Fitting a nanobody to a thiol:disulfide interchange protein

A protein surface that mixes nonpolar side chains, charges and exposed backbone sets competing demands: a binder must cover the nonpolar parts while replacing the hydrogen bonds that polar groups had made with water. The site on a thiol:disulfide interchange protein from Moraxellaceae posed this problem across several helices and loops. All structures were computer models, and the effects on binding were predicted from their interfaces rather than measured.

Target sequence: MDFNELPFQHAIEFKQGDGSRQLAVFSDPECPYCQRLESELAKLDNVSIHVFQFPLTQLHPNADRITRKIWCSPDRAAAWRDYLIQQIEPDNSADCENPVEANIQLGQVLGVNGTPTLMLSNGKLIAGVASADEIAALLA

Starting nanobody: QLQLVESGGGLVQAGGSMRLSCAASGTISGAEVGWHRQAPGKQRELVAKIFEDSTKYDDSVKGRFTISRDNTKNTVYLQMNSLKVEDTAVYYCAAFLGFSIKDLYWGQGTQVTVSS

Predicted complex (target, then binder):
Amino acid sequence: MDFNELPFQHAIEFKQGDGSRQLAVFSDPECPYCQRLESELAKLDNVSIHVFQFPLTQLHPNADRITRKIWCSPDRAAAWRDYLIQQIEPDNSADCENPVEANIQLGQVLGVNGTPTLMLSNGKLIAGVASADEIAALLA
Amino acid sequence: QLQLVESGGGLVQAGGSMRLSCAASGTISGAEVGWHRQAPGKQRELVAKIFEDSTKYDDSVKGRFTISRDNTKNTVYLQMNSLKVEDTAVYYCAAFLGFSIKDLYWGQGTQVTVSS
């Protein structure tokens, strides 16, 4: 599957600077590596970041509820970073239609075996945490 | 393949204390390690987890349970104080050593029974 074929309607969108570079991320809000990565992603400039929520519910049972609450929030981008960086849980019933099941299936099709996983615009998958400088170099 | 062995469970009176140990067959210094529990007829739930120096607890155990790690012994502990009958469960240790689901390991479990 090419990067441009990703179902971006199922992602949480972050446009930073002019948004000229593209990055997709499969991420679990309860994963400490994902939480660390989110702080680094926030430092990037001139990038569009597409976060596909990918809860590892066997390891993190609360991630299912948290991902649903975030998706049902009026400002999903703010809710995502509020949770991952500041541990602020959204205040809603998580009662909306959400793409979490589809994101899990997408990750399985793409070979995403864990979180965080970055997908570059050339389709390359990179597992694990990277610094903002390392990610910026990968986006060049 | 990493092996995890829990020990320290048993019978304890309400209000008592107990310490569980999770011994790993290899290094877990970079791992996310958690204690989960499963009471009869209920789903397995996370009790406490530790990653590097960061700890998190379920609200039902906060202030009563303490998770800690000794990397020189490849062992994680759960100190359980002020035990309640509701804490009765099989307690499982889980370790996540990487970024893949294949790097998730579970112990066999140890029974904790809290009598009134």
């Amino acid at each position: 599957m090419d990067f441009n074929e990703l179902p971006f309607q199922h992602a949480i969108e972050f446009k930073q600077g002019d948004g000229s570079r593209q990055l997709a991320v499969f991420s679990d809000p309860e994963c400490p590596y994902c939480q660390r990565l989110e702080s680094e992603l926030a430092k990037l400039d001139n990038v569009s970041i597409h976060v596909f929520q990918f809860p590892l519910t066997q390891l993190h049972p609360n991630a299912d509820r948290i991902t649903r609450k975030i998706w049902c929030s009026p400002d999903r981008a703010a809710a995502w970073r509020d949770y991952l960086i500041q541990q602020i849980e959204p205040d809603n019933s998580a009662d909306c239609e959400n793409p979490v099941e589809a994101n899990i299936q997408l990750g399985q099709v793409l070979g995403v075996n864990g979180t965080p996983t970055l997908m570059l615009s050339n389709g390359k998958l990179i597992a694990g945490v990277a610094s903002a400088d390392e990610i910026a170099a990968l986006l060049a | 393949q990493l092996q995890l062995v829990e020990s320290g469970g048993g019978l304890v009176q309400a209000g008592g204390s107990m310490r569980l140990s999770c011994a790993a067959s290899g290094t877990i210094s970079g791992a996310e390690v958690g204690w989960h529990r499963q009471a009869p007829g209920k789903q397995r739930e996370l009790v406490a987890k530790i990653f590097e120096d960061s700890t998190k607890y379920d609200d039902s155990v906060k202030g009563r349970f303490t998770i800690s790690r000794d990397n020189t012994k490849n062992t994680v502990y759960l100190q359980m104080n002020s035990l309640k009958v509701e804490d009765t469960a099989v307690y499982y240790c889980a370790a996540f050593l990487g970024f893949s689901i294949k790097d998730l390991y579970w112990g066999q479990g140890t029974q904790v029974t809290v009598s009134s």

Numbering ran sequentially along each chain, with no antibody scheme. The starting nanobody met the target through its three binding loops, CDR1, CDR2 and CDR3, and part of its framework. It served as the first working design, meaning the best so far. Every substitution was made in the nanobody, and each new design was built from the working design and compared with it.

1. K56→S in CDR2 was combined with F99→N in CDR3. The lysine had grazed target E30, while the phenylalanine had rested against target Y33 and G128 and shared a backbone hydrogen bond with G114. The pair was predicted to be damaging and was dropped. The complex could not be modelled reliably, so the contacts offered no explanation.

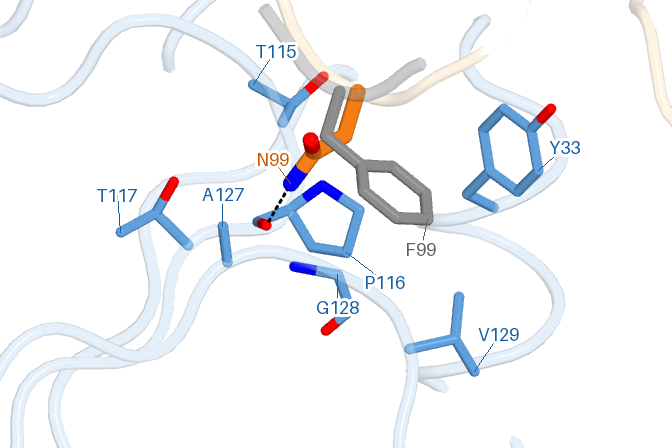
F99→N is shown near target Y33, T115 and G128, with the old side chain gray, the new one orange and the target's residues blue. Throughout, dashed lines are the polar contacts of just the one model drawn; the discussion ignores those that don't recur across predictions.

2. S100→H enlarged a CDR3 residue that had only brushed target N113 and G114. The substitution was predicted to be harmless, but brought no gain and was not kept. Histidine made the same faint contacts and another with target A127, suggesting that this side chain lay at the margin of the interface.

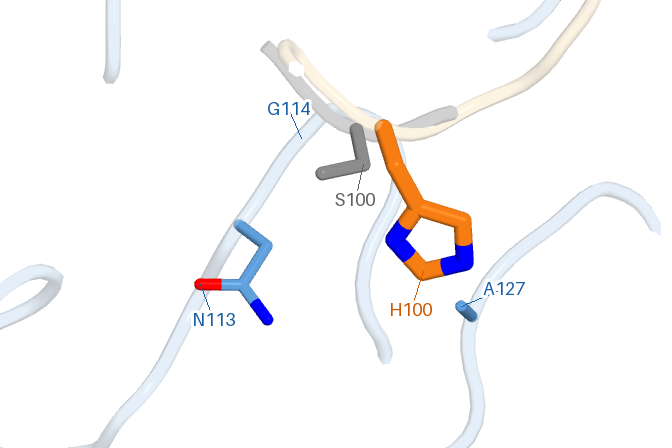
S100→H is shown beside target N113, G114 and A127.

3. F99→P replaced the CDR3 residue that had lain on target Y33 and G128 and bonded to the backbone of G114. Predicted affinity increased greatly, and this became the working design. Proline sat against target A127 and G128, and its backbone hydrogen bond went to the backbone of T115. Nanobody F96 and L97 also gained backbone hydrogen bonds to target Y33. Because its ring restricts backbone rotation, proline probably held the loop in a shape that suited several neighbours at once.

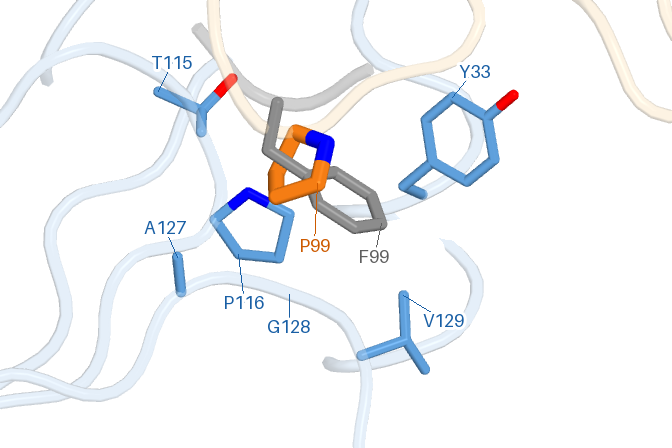
F99→P is shown among target Y33, T115, A127 and G128.

4. I101→L altered a CDR3 residue that had leaned on target N113 and paired with it backbone to backbone. The change was predicted to be advantageous and was carried forward. Leucine kept the hydrogen bond and packed against target L56. Moving the branch one carbon farther from the backbone apparently brought the side chain to a better nonpolar partner.

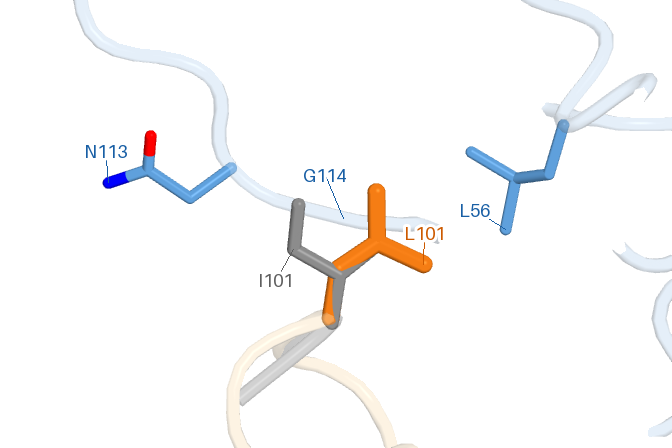
I101→L is shown with target L56, N113 and G114.

5. L101→D put a charge where leucine had touched target L56 and bonded to the backbone of N113. Predicted affinity decreased sharply, so leucine stayed. Aspartate retained the backbone bond and lay against target N113, but lost L56. The likely costs were the missing hydrophobic contact and the partial removal of water from a carboxylate.

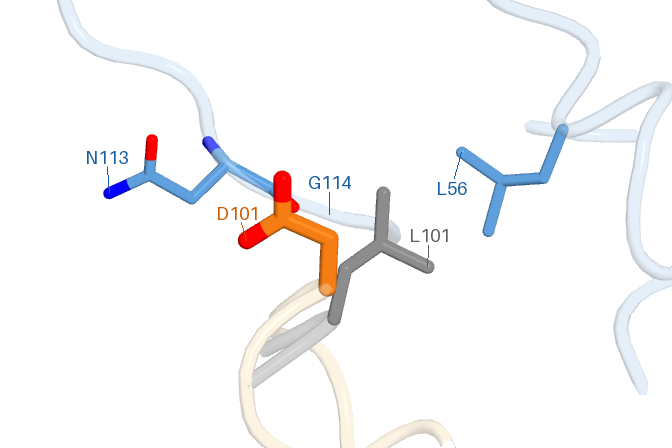
L101→D is shown with target L56, N113 and G114.

6. G30→S added a small side chain in CDR1, where the glycine backbone had hydrogen-bonded to target Y33. Predicted affinity was essentially unchanged, and the working design kept glycine. Serine made the same bond, which evidently did not depend on glycine's unusual flexibility.

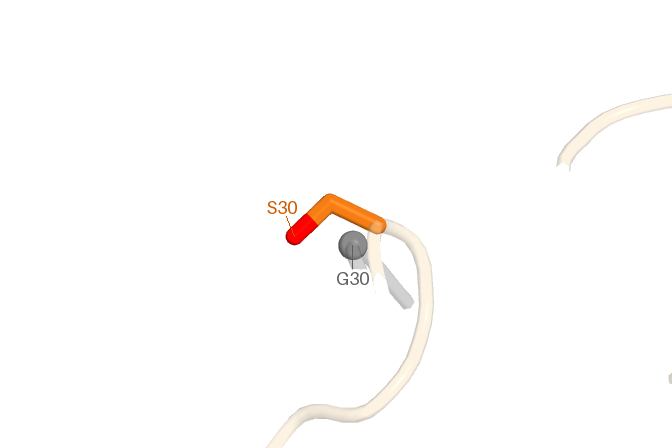
G30→S is shown with no target residue close enough to draw.

7. F51→W in CDR2 accompanied L97→G in CDR3. In the working design, F51 had packed against target P32, Y33 and R36, and the L97 backbone had bonded to target Y33. The combination was predicted to be very harmful and was rejected. Tryptophan reached the same partners, but glycine lost the bond and only skimmed Y33. A looser loop or an oversized ring could have been responsible.

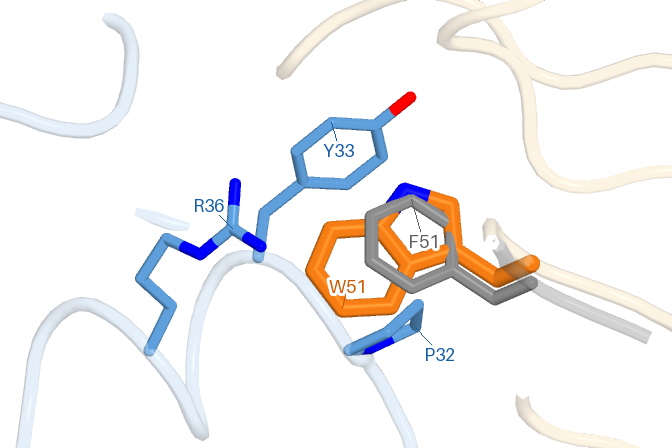
F51→W is shown against target P32, Y33 and R36.

8. K56→T was paired with F96→S in CDR3. By this stage the lysine had formed a salt bridge with target E30 and a hydrogen bond to Y83. The phenylalanine had covered target Y33, L56 and L59, with its backbone bonded to Y33. A large decrease in predicted affinity ruled the design out. No dependable binding geometry emerged. Removing either a charge pair or a broad packing surface could have been costly, but their effects could not be separated.

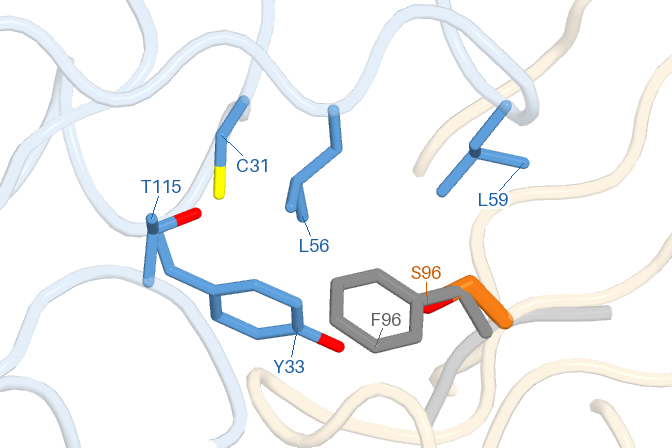
F96→S is shown among target C31, Y33, L56, L59 and T115.

9. F96→Y added a hydroxyl to the residue that had covered target Y33, L56 and L59 and bonded to Y33. This was predicted to be harmful, and the working design stood. Tyrosine preserved those contacts and added a hydrogen bond to the backbone of target T115, so the contacts did not explain the loss. Perhaps a hydroxyl on a rigid ring could not be accommodated without strain.

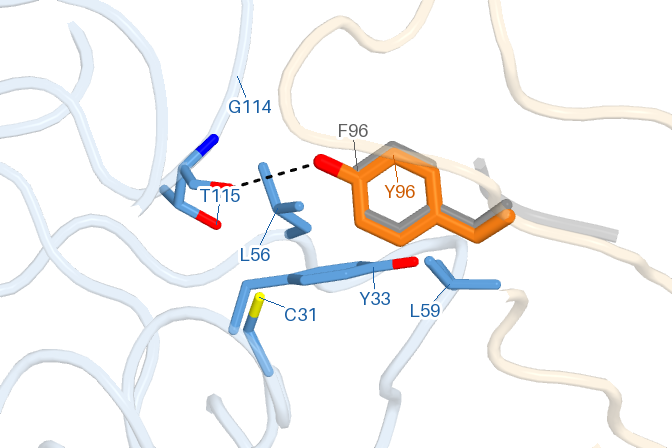
F96→Y is shown near target Y33, L56, L59 and T115.

10. K49→Y and F51→V changed CDR2 in two places. The lysine had donated a hydrogen bond to the backbone of target E30, and the phenylalanine had spanned target P32, Y33 and R36. Together they were predicted to be severely damaging, and neither was kept. The nanobody's placement became uncertain. Valine may have been too short to span the helix surface, or tyrosine a poor replacement for a flexible amine.

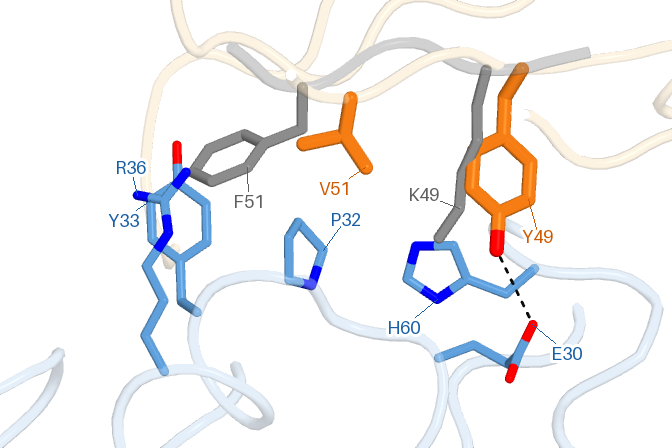
K49→Y and F51→V are shown with target E30, P32, Y33, R36 and H60.

11. F51→Y was made with S100→G. The ring had rested on target P32, Y33 and R36, while the serine had lightly touched target N113 and G114. Predicted affinity decreased steeply, and the design was set aside. Tyrosine still packed against P32 and Y33 but now hydrogen-bonded to R36. Elsewhere, nanobody E52 lost its salt bridge with target R36, K56 its bond to target Y83, and L101 its contact with target L56. The hydroxyl may have competed for the arginine, or glycine may have slackened CDR3.

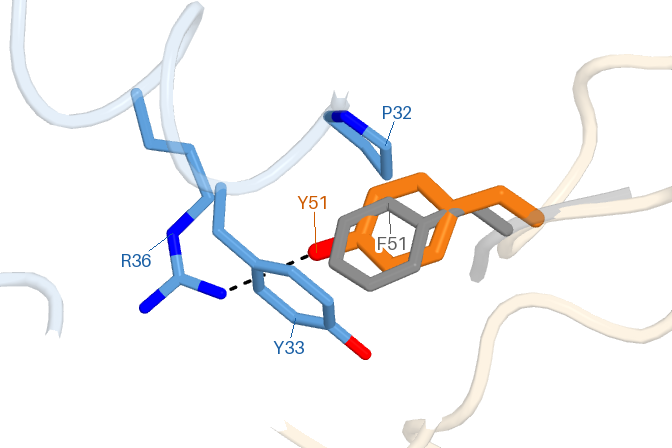
F51→Y is shown beside target P32, Y33 and R36.

12. K49→H was joined by P99→Q. The lysine had bonded to the backbone of target E30, and the proline had met target A127 and G128 while pairing with the T115 backbone. The pair was predicted to be highly damaging and was discarded. Modelling gave no trustworthy arrangement of the two proteins. Histidine's shorter reach and the loss of proline's restraint were both plausible causes.

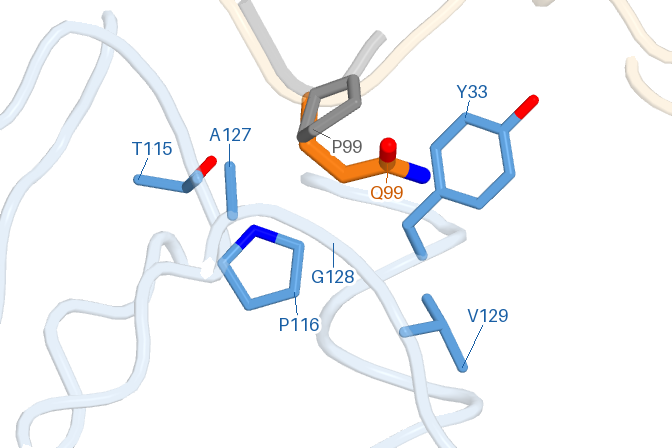
P99→Q is shown among target Y33, T115, A127 and G128.

13. E52→D shortened the CDR2 acid that had paired with target R36, and F96→A removed the ring from target Y33, L56 and L59. Predicted affinity decreased greatly, so neither was adopted. Aspartate kept the salt bridge, whereas alanine scarcely reached Y33 and L59. Nanobody G30 and L97 lost their bonds to target Y33, and P99 its contact with target A127. The pattern suggested a gap left by the ring, although the shorter acid could also have contributed.

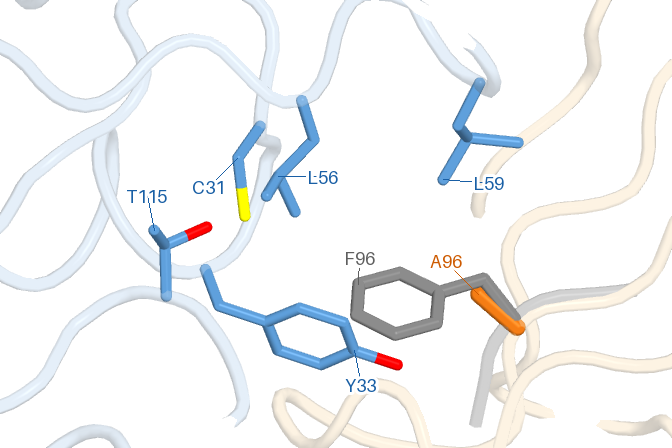
F96→A is shown with target C31, Y33, L56, L59 and T115.

14. G30→R placed a long, charged side chain on the CDR1 backbone that had bonded to target Y33. It was predicted to be tolerated, without benefit, and glycine remained. Arginine kept the bond and added no contact, probably because its side chain stayed in solvent.

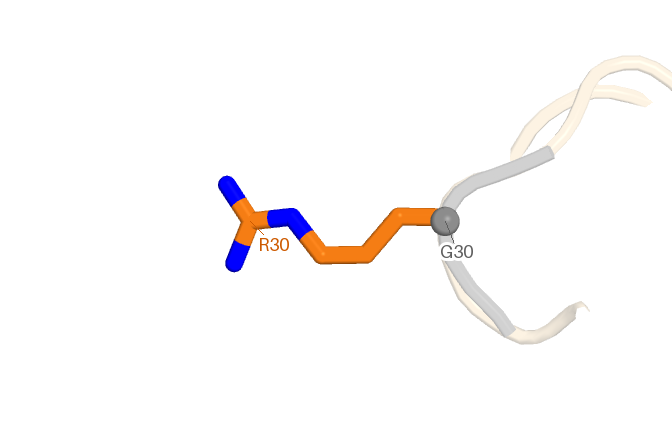
G30→R is shown with no target residue within drawing distance.

15. L97→I moved the side-chain branch of a CDR3 residue whose backbone had bonded to target Y33. Predicted affinity held about level, and leucine was retained. Isoleucine preserved the bond, suggesting that the exact shape of this side chain mattered little.

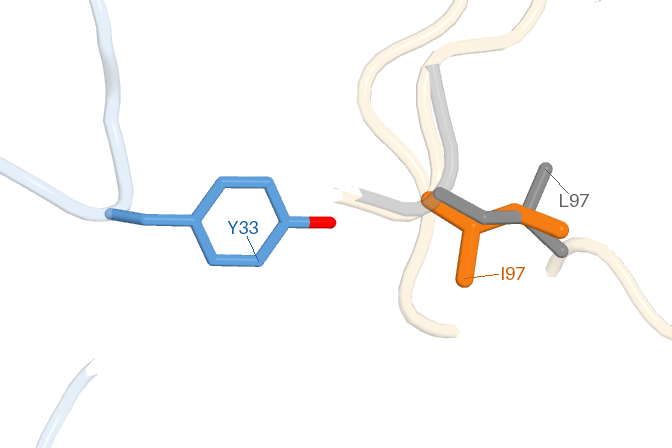
L97→I is shown next to target Y33.

16. K49→G removed the amine that had bonded to the backbone of target E30, while G98→S enlarged a CDR3 residue that had just grazed target Y33. The pair was predicted to be strongly harmful and was abandoned. Position 49 no longer held any consistent contact. Serine packed against Y33 and bonded to the backbone of target T115, but nanobody K56 and L97 lost their bonds to target Y83 and Y33, respectively. The missing lysine, a displaced CDR3 or both presumably outweighed the new contacts.

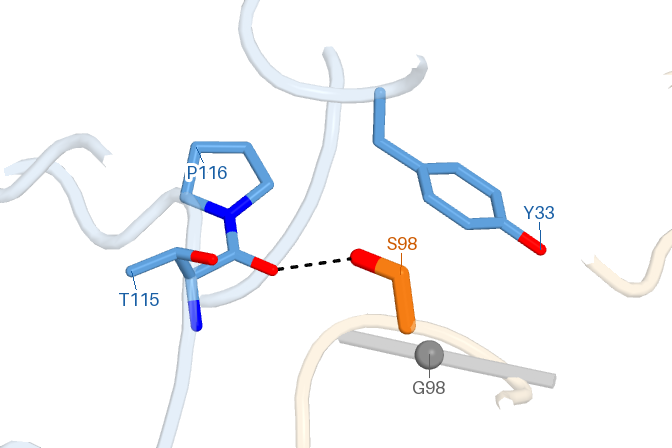
G98→S is shown near target Y33, T115 and P116.

17. F96→R was combined with K102→A, both in CDR3. The phenylalanine had covered target Y33, L56 and L59 and bonded through its backbone to Y33, whereas the lysine had made no lasting target contact. The pair was predicted to be helpful and entered the working design. Arginine packed against Y33 and L59 and hydrogen-bonded to both the backbone and side chain of target T115, while alanine found no steady partner. Nanobody P99 exchanged contact with target A127 for Y33, and positions 30, 96 and 97 lost their backbone bonds to Y33. Arginine's flexible stem may have preserved packing while letting its polar tip settle on T115. An indirect contribution from K102→A, which offset the added charge, could not be excluded.

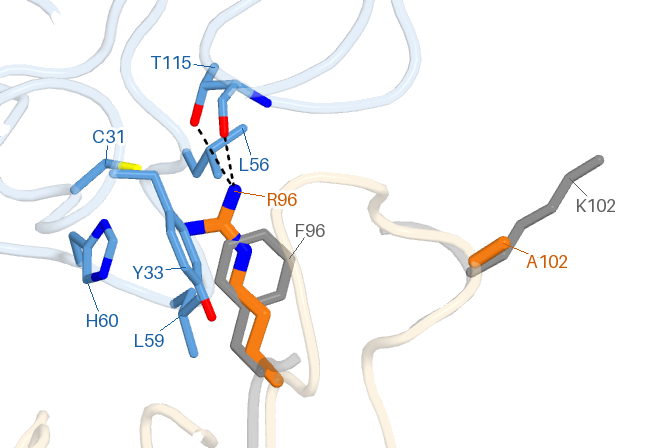
F96→R and K102→A are shown with target Y33, L56, L59, H60 and T115.

Design 17 was the best overall. It carried F96→R, F99→P, I101→L and K102→A, its interface was modelled with confidence, and its predicted binding was far better than that of the starting nanobody.

Final sequence: QLQLVESGGGLVQAGGSMRLSCAASGTISGAEVGWHRQAPGKQRELVAKIFEDSTKYDDSVKGRFTISRDNTKNTVYLQMNSLKVEDTAVYYCAARLGPSLADLYWGQGTQVTVSS

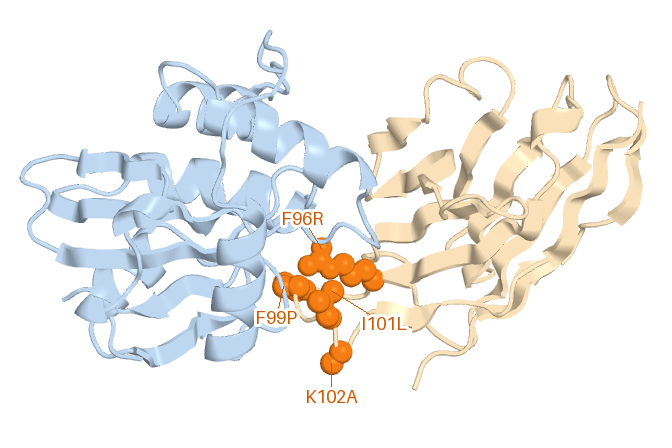
The whole final complex is shown with the target pale blue, the nanobody pale orange and the side chains that differ from the start as orange spheres.

Against this target, the predictions favored a CDR3 that paired with the exposed backbone of target N113 and T115 while covering the nonpolar surface nearby. Proline at nanobody position 99 and leucine at 101 had the clearest support, since each helped when introduced alone. Position 96 appeared to need a side chain long enough to lie across target Y33 and L59: phenylalanine served, and arginine did better in combination with A102.

In CDR2, the favored designs kept K49 and K56 facing target E30, F51 on target P32, Y33 and R36, and E52 paired with target R36, although these positions were changed only in double substitutions. Nanobody E32, H36, L46 and L104 completed the interface around target P32, L59, H60 and P61 and were never varied. The single substitutions at nanobody positions 30, 97 and 100 made little difference.

The predictions argued against aspartate at 101 and tyrosine at 96. Less directly, they disfavored small residues at 96, polar amides at 99, glycine at 97 or 100, and replacement of K49 or F51. They favored a restrained loop with its packing intact, and an added hydrogen bond did not by itself ensure a gain.